# A nanobody against the UPF0235 protein DKM50_10840

The target was DKM50_10840, a UPF0235 family protein from an unclassified member of Candidatus Margulisiibacteriota.

Target sequence: MYLEEHPSYIILNLRVMPKTHKREVAGFYNDRLKIKINAAPEGGKANKEVIAFLSEILKISKSSIEIIHGELSQNKTVKITGIDKKYAESCIVSP

Starting nanobody: EVQLVESGGGLVQAGGSLRLSCVASGITISGLLMAWYRQPPGNERDWVATILDDKTLYADSVKGRFTVSRDNAKNTLYLQMNSLEPEDTATYYCWDATNNIWGQGTLVTVSS

The two are predicted to dock like this:
Amino acid sequence: MYLEEHPSYIILNLRVMPKTHKREVAGFYNDRLKIKINAAPEGGKANKEVIAFLSEILKISKSSIEIIHGELSQNKTVKITGIDKKYAESCIVSP
Amino acid sequence: EVQLVESGGGLVQAGGSLRLSCVASGITISGLLMAWYRQPPGNERDWVATILDDKTLYADSVKGRFTVSRDNAKNTLYLQMNSLEPEDTATYYCWDATNNIWGQGTLVTVSS
Repeated sequence: MYLEEHPSYIILNLRVMPKTHKREVAGFYNDRLKIKINAAPEGGKANKEVIAFLSEILKISKSSIEIIHGELSQNKTVKITGIDKKYAESCIVSP
Repeated sequence: EVQLVESGGGLVQAGGSLRLSCVASGITISGLLMAWYRQPPGNERDWVATILDDKTLYADSVKGRFTVSRDNAKNTLYLQMNSLEPEDTATYYCWDATNNIWGQGTLVTVSS
């Protein structure tokens, strides 16, 4: 499940494609939301850009977004507070 | 009981067209994030297309050739496949991404 609802937070499961020419939601890979980012795959740069991109598309503070698993992996698990699953889905497929 | 049932698969010559259907029962697909996947023989499932309301996303390999749509009155998701190539040969699956429910698939074979 790419997006899981919990009582006070949601979990977003990502597949991250680094070193692309633009940031975008690029569909799905297995049960993970696939996203493209510009940053090189080095964990610190990629992770900061993942958080920044999610903050932009979900229109929430970066402080509401935390990578809880996969800091050094293309497969990342992100905890998000302050929004629900329905809102997040509408942002993910927005123009 | 929630079910997604795909149909419309078959054998088609390269350059041909097919339309796949996914009929949902036990849920209403309006407002759900729905998708098509495909699994080529001996390979992993690949995402093909996604629809939420009137918004669509396509894999690069099918963009311009495939169109995902839905008919909410019939509770049915469609995939129109044009300009088919042998590389499109796969079992095609309907996926309710919102609830993580899969159909059982329909086989599409594209001959050269």

The site comprised a strand running from Val25 to Tyr29, a helix bearing Lys85, Lys86, Glu89 and Ser90, and loop residues including Met1, Tyr2, Asp31 and Val93. Both chains are numbered sequentially, without an antibody numbering scheme. All structures and binding effects described here were computed, and experiments might show otherwise.

## 1. L57Y

Leu57, in the binder's CDR2, only grazed target Val25. The calculation strongly disfavored L57Y relative to the starting design. No reliable binding mode emerged, perhaps because this edge of the interface had little room for a long, rigid ring.

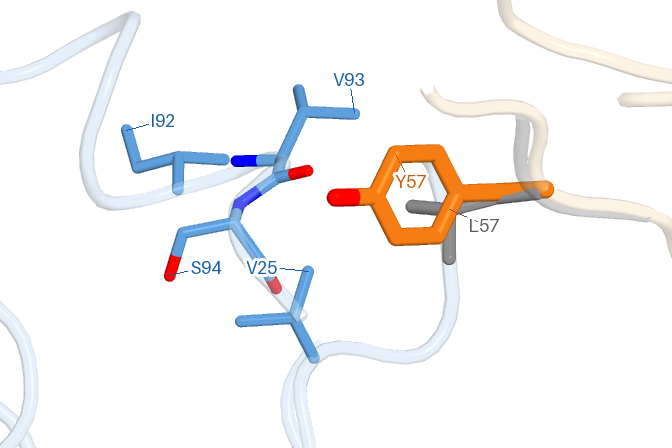
L57Y overlaid on the earlier pose near target Val25 and Val93, with the old side chain gray, the new one orange and target residues blue. Each close-up shows one of several predicted models, with close polar atoms joined by dashes; a bond that most other predictions lack is treated as absent in the text.

## 2. L33S/T98M

Binder Leu33, in CDR1, lay against target Phe28 and Val93, while Thr98, in CDR3, hydrogen-bonded to target Glu89 and, through a backbone interaction, Lys85. L33S/T98M was predicted to be highly deleterious. The complex could not be modelled with confidence, and either the lost hydrophobic bulk or the lost threonine hydroxyl could have been responsible.

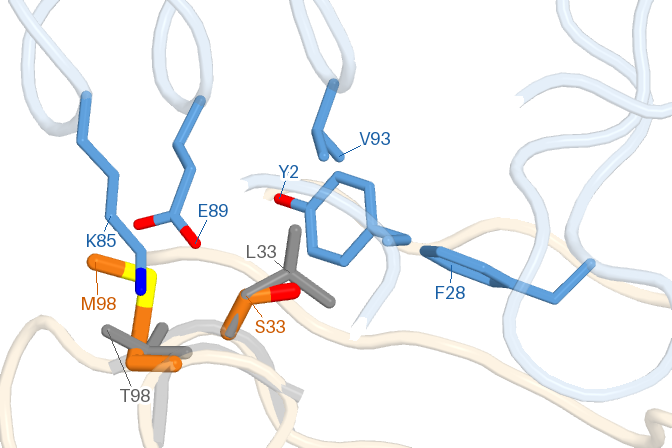
L33S/T98M overlaid on the earlier pose, with target Phe28, Lys85, Glu89 and Val93.

## 3. L33A

L33A alone shortened the binder side chain that spanned target Phe28 and Val93. It was heavily disfavored by the calculation and gave no dependable pose. Alanine is still nonpolar, so the loss of leucine's reach probably mattered.

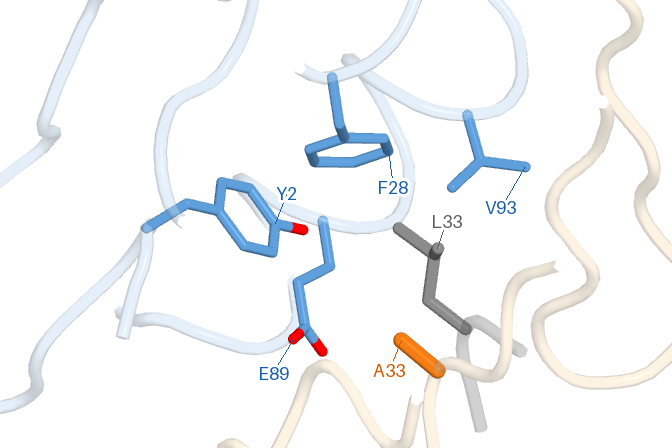
L33A beside target Phe28 and Val93.

## 4. N100F

Asn100, in the binder's CDR3, rested against target Met1. N100F was predicted to be severely deleterious, leaving the binding mode uncertain. Aromatic rings often pair well with methionine, but this position may not have accommodated a bulky hydrophobic group.

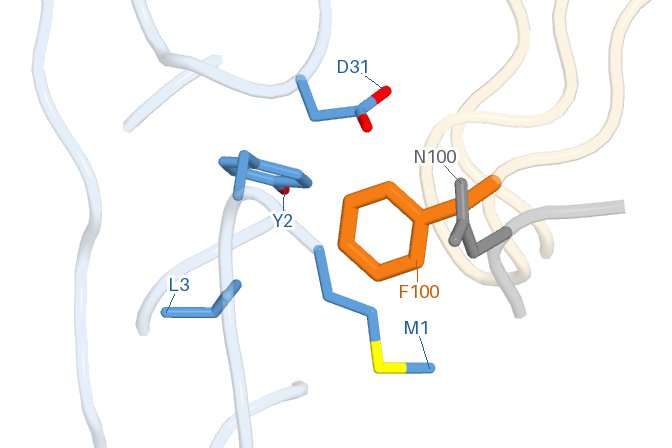
N100F near target Met1, Tyr2 and Asp31.

## 5. L52I

Binder Leu52, in CDR2, contacted target Glu89 and Val93. The calculation favored L52I, which became the running best. Isoleucine kept both partners; elsewhere, binder Leu57 settled against target Val25 and binder Leu33 lost contact with Val93. Moving the branch closer to the backbone may have improved the fit without sacrificing hydrophobic volume.

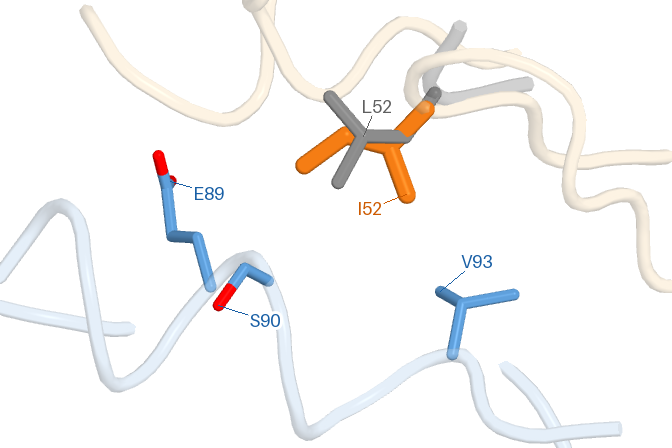
L52I with target Glu89, Ser90 and Val93.

## 6. N100I

N100I replaced the binder amide next to target Met1 with a branched hydrocarbon. Against the new running best, it was predicted to be strongly deleterious. As with phenylalanine, no credible complex resulted, suggesting that this position preferred a small or polar residue.

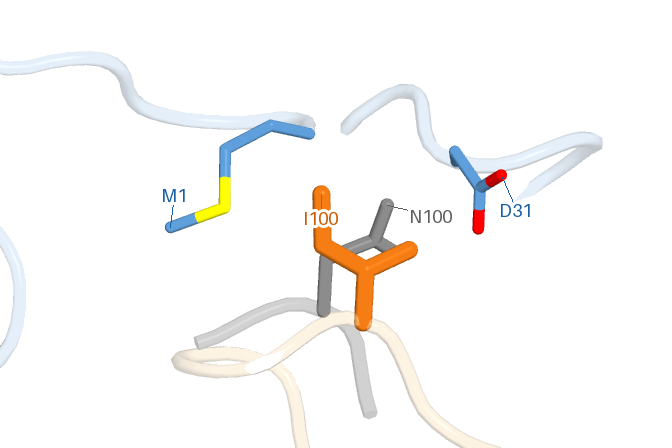
N100I near target Met1 and Asp31.

## 7. L33F

In the running best, binder Leu33 leaned on target Phe28. L33F, which put an aromatic ring there, was sharply disfavored by the calculation. The nanobody had no well-defined placement, possibly because a flat ring could not fill the space as leucine did.

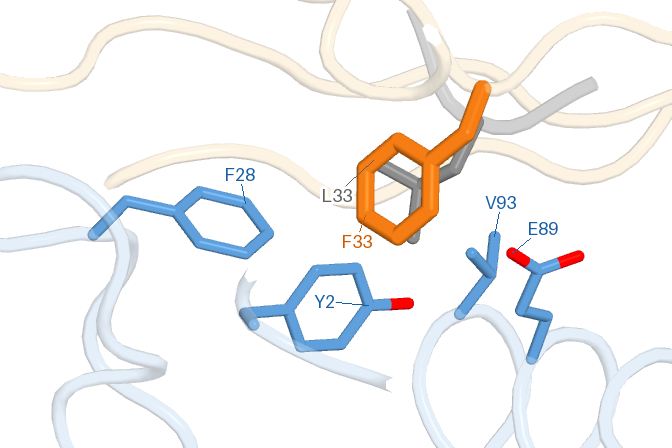
L33F among target Tyr2, Phe28, Glu89 and Val93.

## 8. L33W

L33W placed a still larger ring at the binder position facing target Phe28. This change was predicted to be highly deleterious, and its pose was unreliable. With smaller and larger residues both faring poorly, the position appeared to need a close match in size and shape.

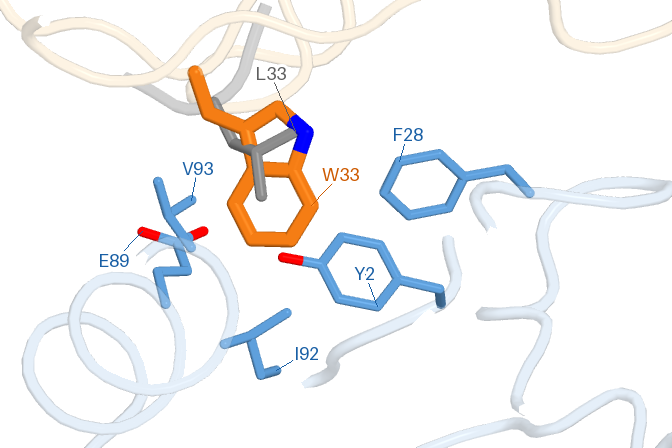
L33W among target Tyr2, Phe28, Glu89 and Val93.

## 9. K55W

Lys55, in the binder's CDR2, now hydrogen-bonded to the backbone of target Ser90 and lay along Val93. The calculation strongly disfavored K55W and yielded no convincing arrangement. Tryptophan probably could not reproduce lysine's combination of a flexible hydrocarbon stem and a hydrogen-bonding tip.

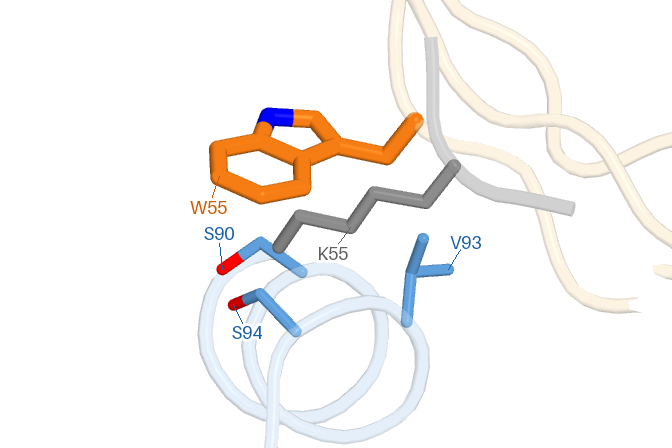
K55W beside target Ser90, Val93 and Ser94.

## 10. I52A

I52A trimmed the binder side chain that touched target Glu89 and Val93. It was predicted to be deleterious, though less so than the preceding change. Ala52 retained only Val93, and binder Lys55 lost its hydrogen bond to target Ser90, although binder Leu33 regained Val93. Isoleucine's bulk seemed to help seat CDR2 against the helix.

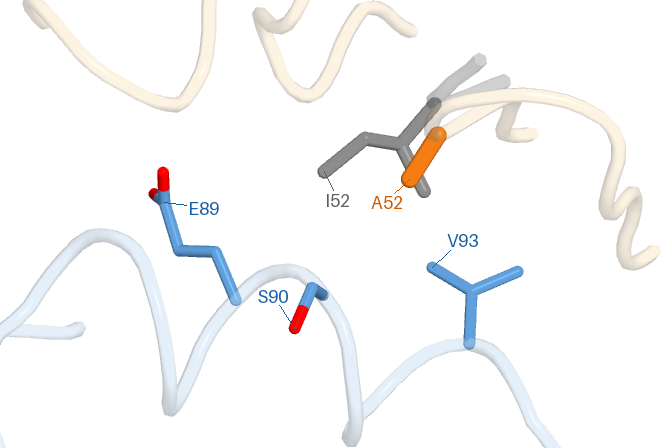
I52A with target Glu89, Ser90 and Val93.

## 11. I52E/N100L

I52E/N100L altered binder Ile52, against target Glu89 and Val93, together with Asn100, against target Met1. The pair was heavily disfavored by the calculation, and no trustworthy pose was found. Glu52 may have repelled Glu89, while Leu100 resembled the earlier hydrophobic replacements, but the two effects could not be separated.

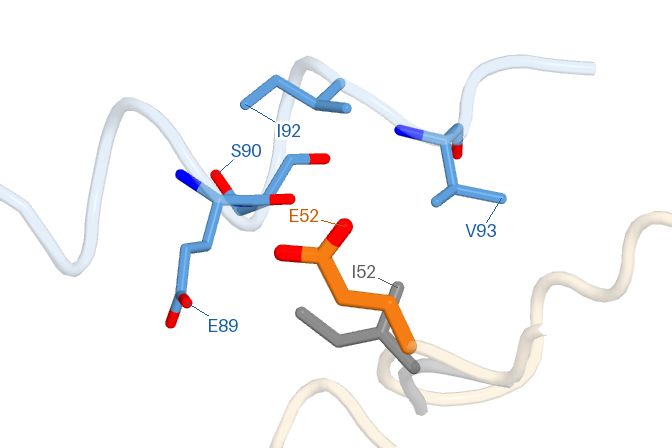
I52E overlaid on the earlier pose, with target Glu89, Ser90 and Val93.

## 12. A97V

Ala97, in the binder's CDR3, sat against target Tyr2. A97V was predicted to be strongly deleterious. Valine touched both Tyr2 and Phe28, but binder Leu33 lost its contact with Phe28. The added bulk apparently intruded on existing packing.

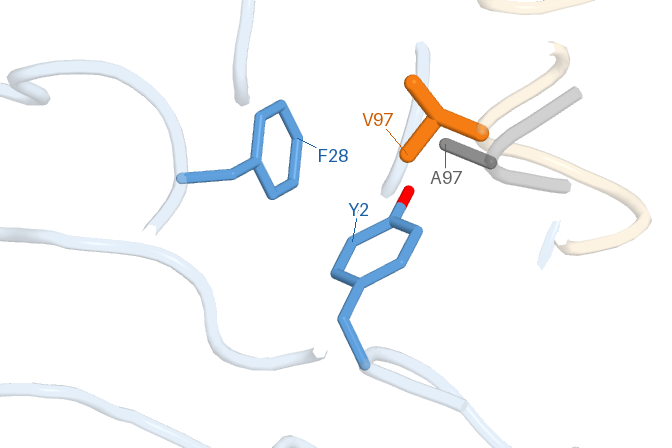
A97V with target Tyr2 and Phe28.

## 13. A97L

A97L put a longer side chain at the binder position adjoining target Tyr2. The calculation disfavored it by a wide margin. Leu97 contacted target Phe28 instead, binder Leu33 and Trp95 both lost that ring, and Leu33 met target Tyr2 and Glu89. Crowding around Phe28 was again the likely cause.

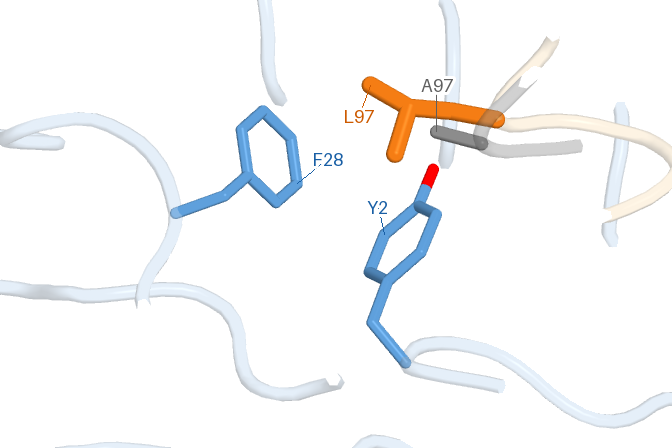
A97L with target Tyr2 and Phe28.

## 14. A97T

A97T exchanged the binder methyl group facing target Tyr2 for a branched, polar side chain. The change was predicted to be severely deleterious and left the complex poorly defined. Threonine is about as large as valine, so size seemed to matter more than polarity.

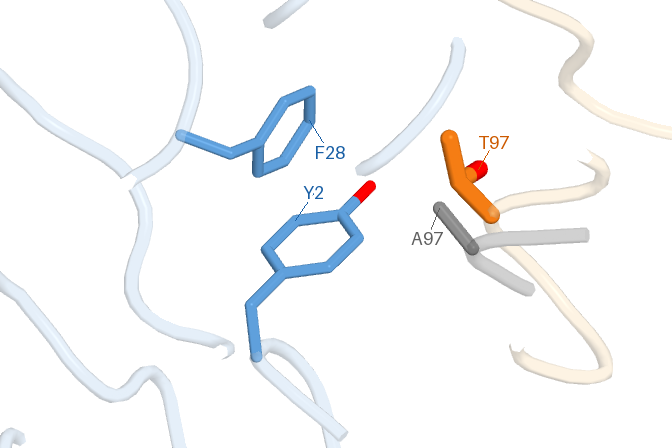
A97T with target Tyr2 and Phe28.

## 15. A97G

A97G removed the binder's methyl group from beside target Tyr2. Favored by the calculation, this candidate became the running best, with L52I retained. Gly97 only brushed target Tyr2 and Glu89, while binder Trp95 gained contact with Tyr2. The freed space or added backbone flexibility may have let CDR3 fit more closely.

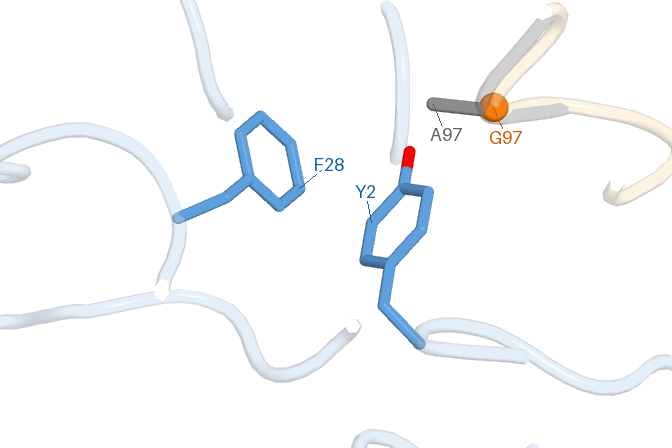
A97G with target Tyr2 and Phe28.

## 16. G31D/N100S

Binder Gly31, in CDR1, had no consistent partner, and Asn100 still adjoined target Met1. G31D/N100S was predicted to be beneficial and was carried forward. Ser100 kept the Met1 contact, and the binder's new Asp31 lightly touched target Lys86. Binder Leu33 gained target Glu89, while Trp95 lost target Tyr2. Charge attraction to Lys86 or a better fit of the small, polar serine could have helped, but neither change was tested alone.

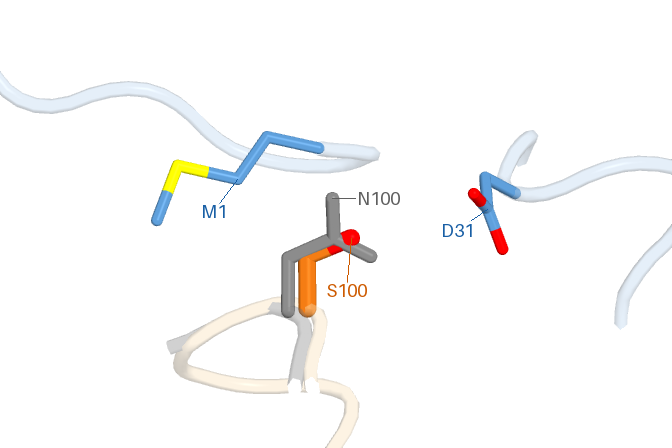
N100S near target Met1 and Asp31.

## The resulting design

The best design carried G31D/L52I/A97G/N100S. The calculation strongly favored it over the starting nanobody, and its interface was modelled with confidence.

Final nanobody: EVQLVESGGGLVQAGGSLRLSCVASGITISDLLMAWYRQPPGNERDWVATIIDDKTLYADSVKGRFTVSRDNAKNTLYLQMNSLEPEDTATYYCWDGTNSIWGQGTLVTVSS

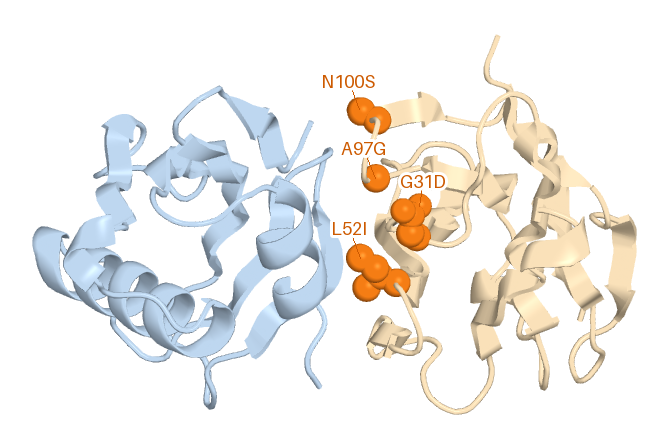
The final complex, with the target pale blue, the binder pale orange and the changed side chains as orange spheres.

## What the target wants from a binder

The predictions favored close packing around target Phe28, supplied by binder Leu33, Trp47, Thr50 and Trp95. Of these, only position 33 was varied, and leucine outperformed both smaller and aromatic residues. Nearby position 97 did best as glycine, and every residue tried that was larger than alanine was strongly disfavored.

Along the target helix, the predictions favored isoleucine at binder position 52, against Glu89 and Val93, and lysine at 55, reaching the Ser90 backbone. Binder Thr98 hydrogen-bonded to target Lys85 and Glu89, and binder Glu44 to target Tyr29, although neither was tested in isolation.

At the edges, the preferred design had leucine at position 57 against target Val25, a small polar residue at 100 beside target Met1 and, more tentatively, aspartate at 31 near target Lys86. The changes to avoid were those that added bulk, since every aromatic substitution tried was predicted to be strongly deleterious, and those that cut back the aliphatic side chains at 33 and 52.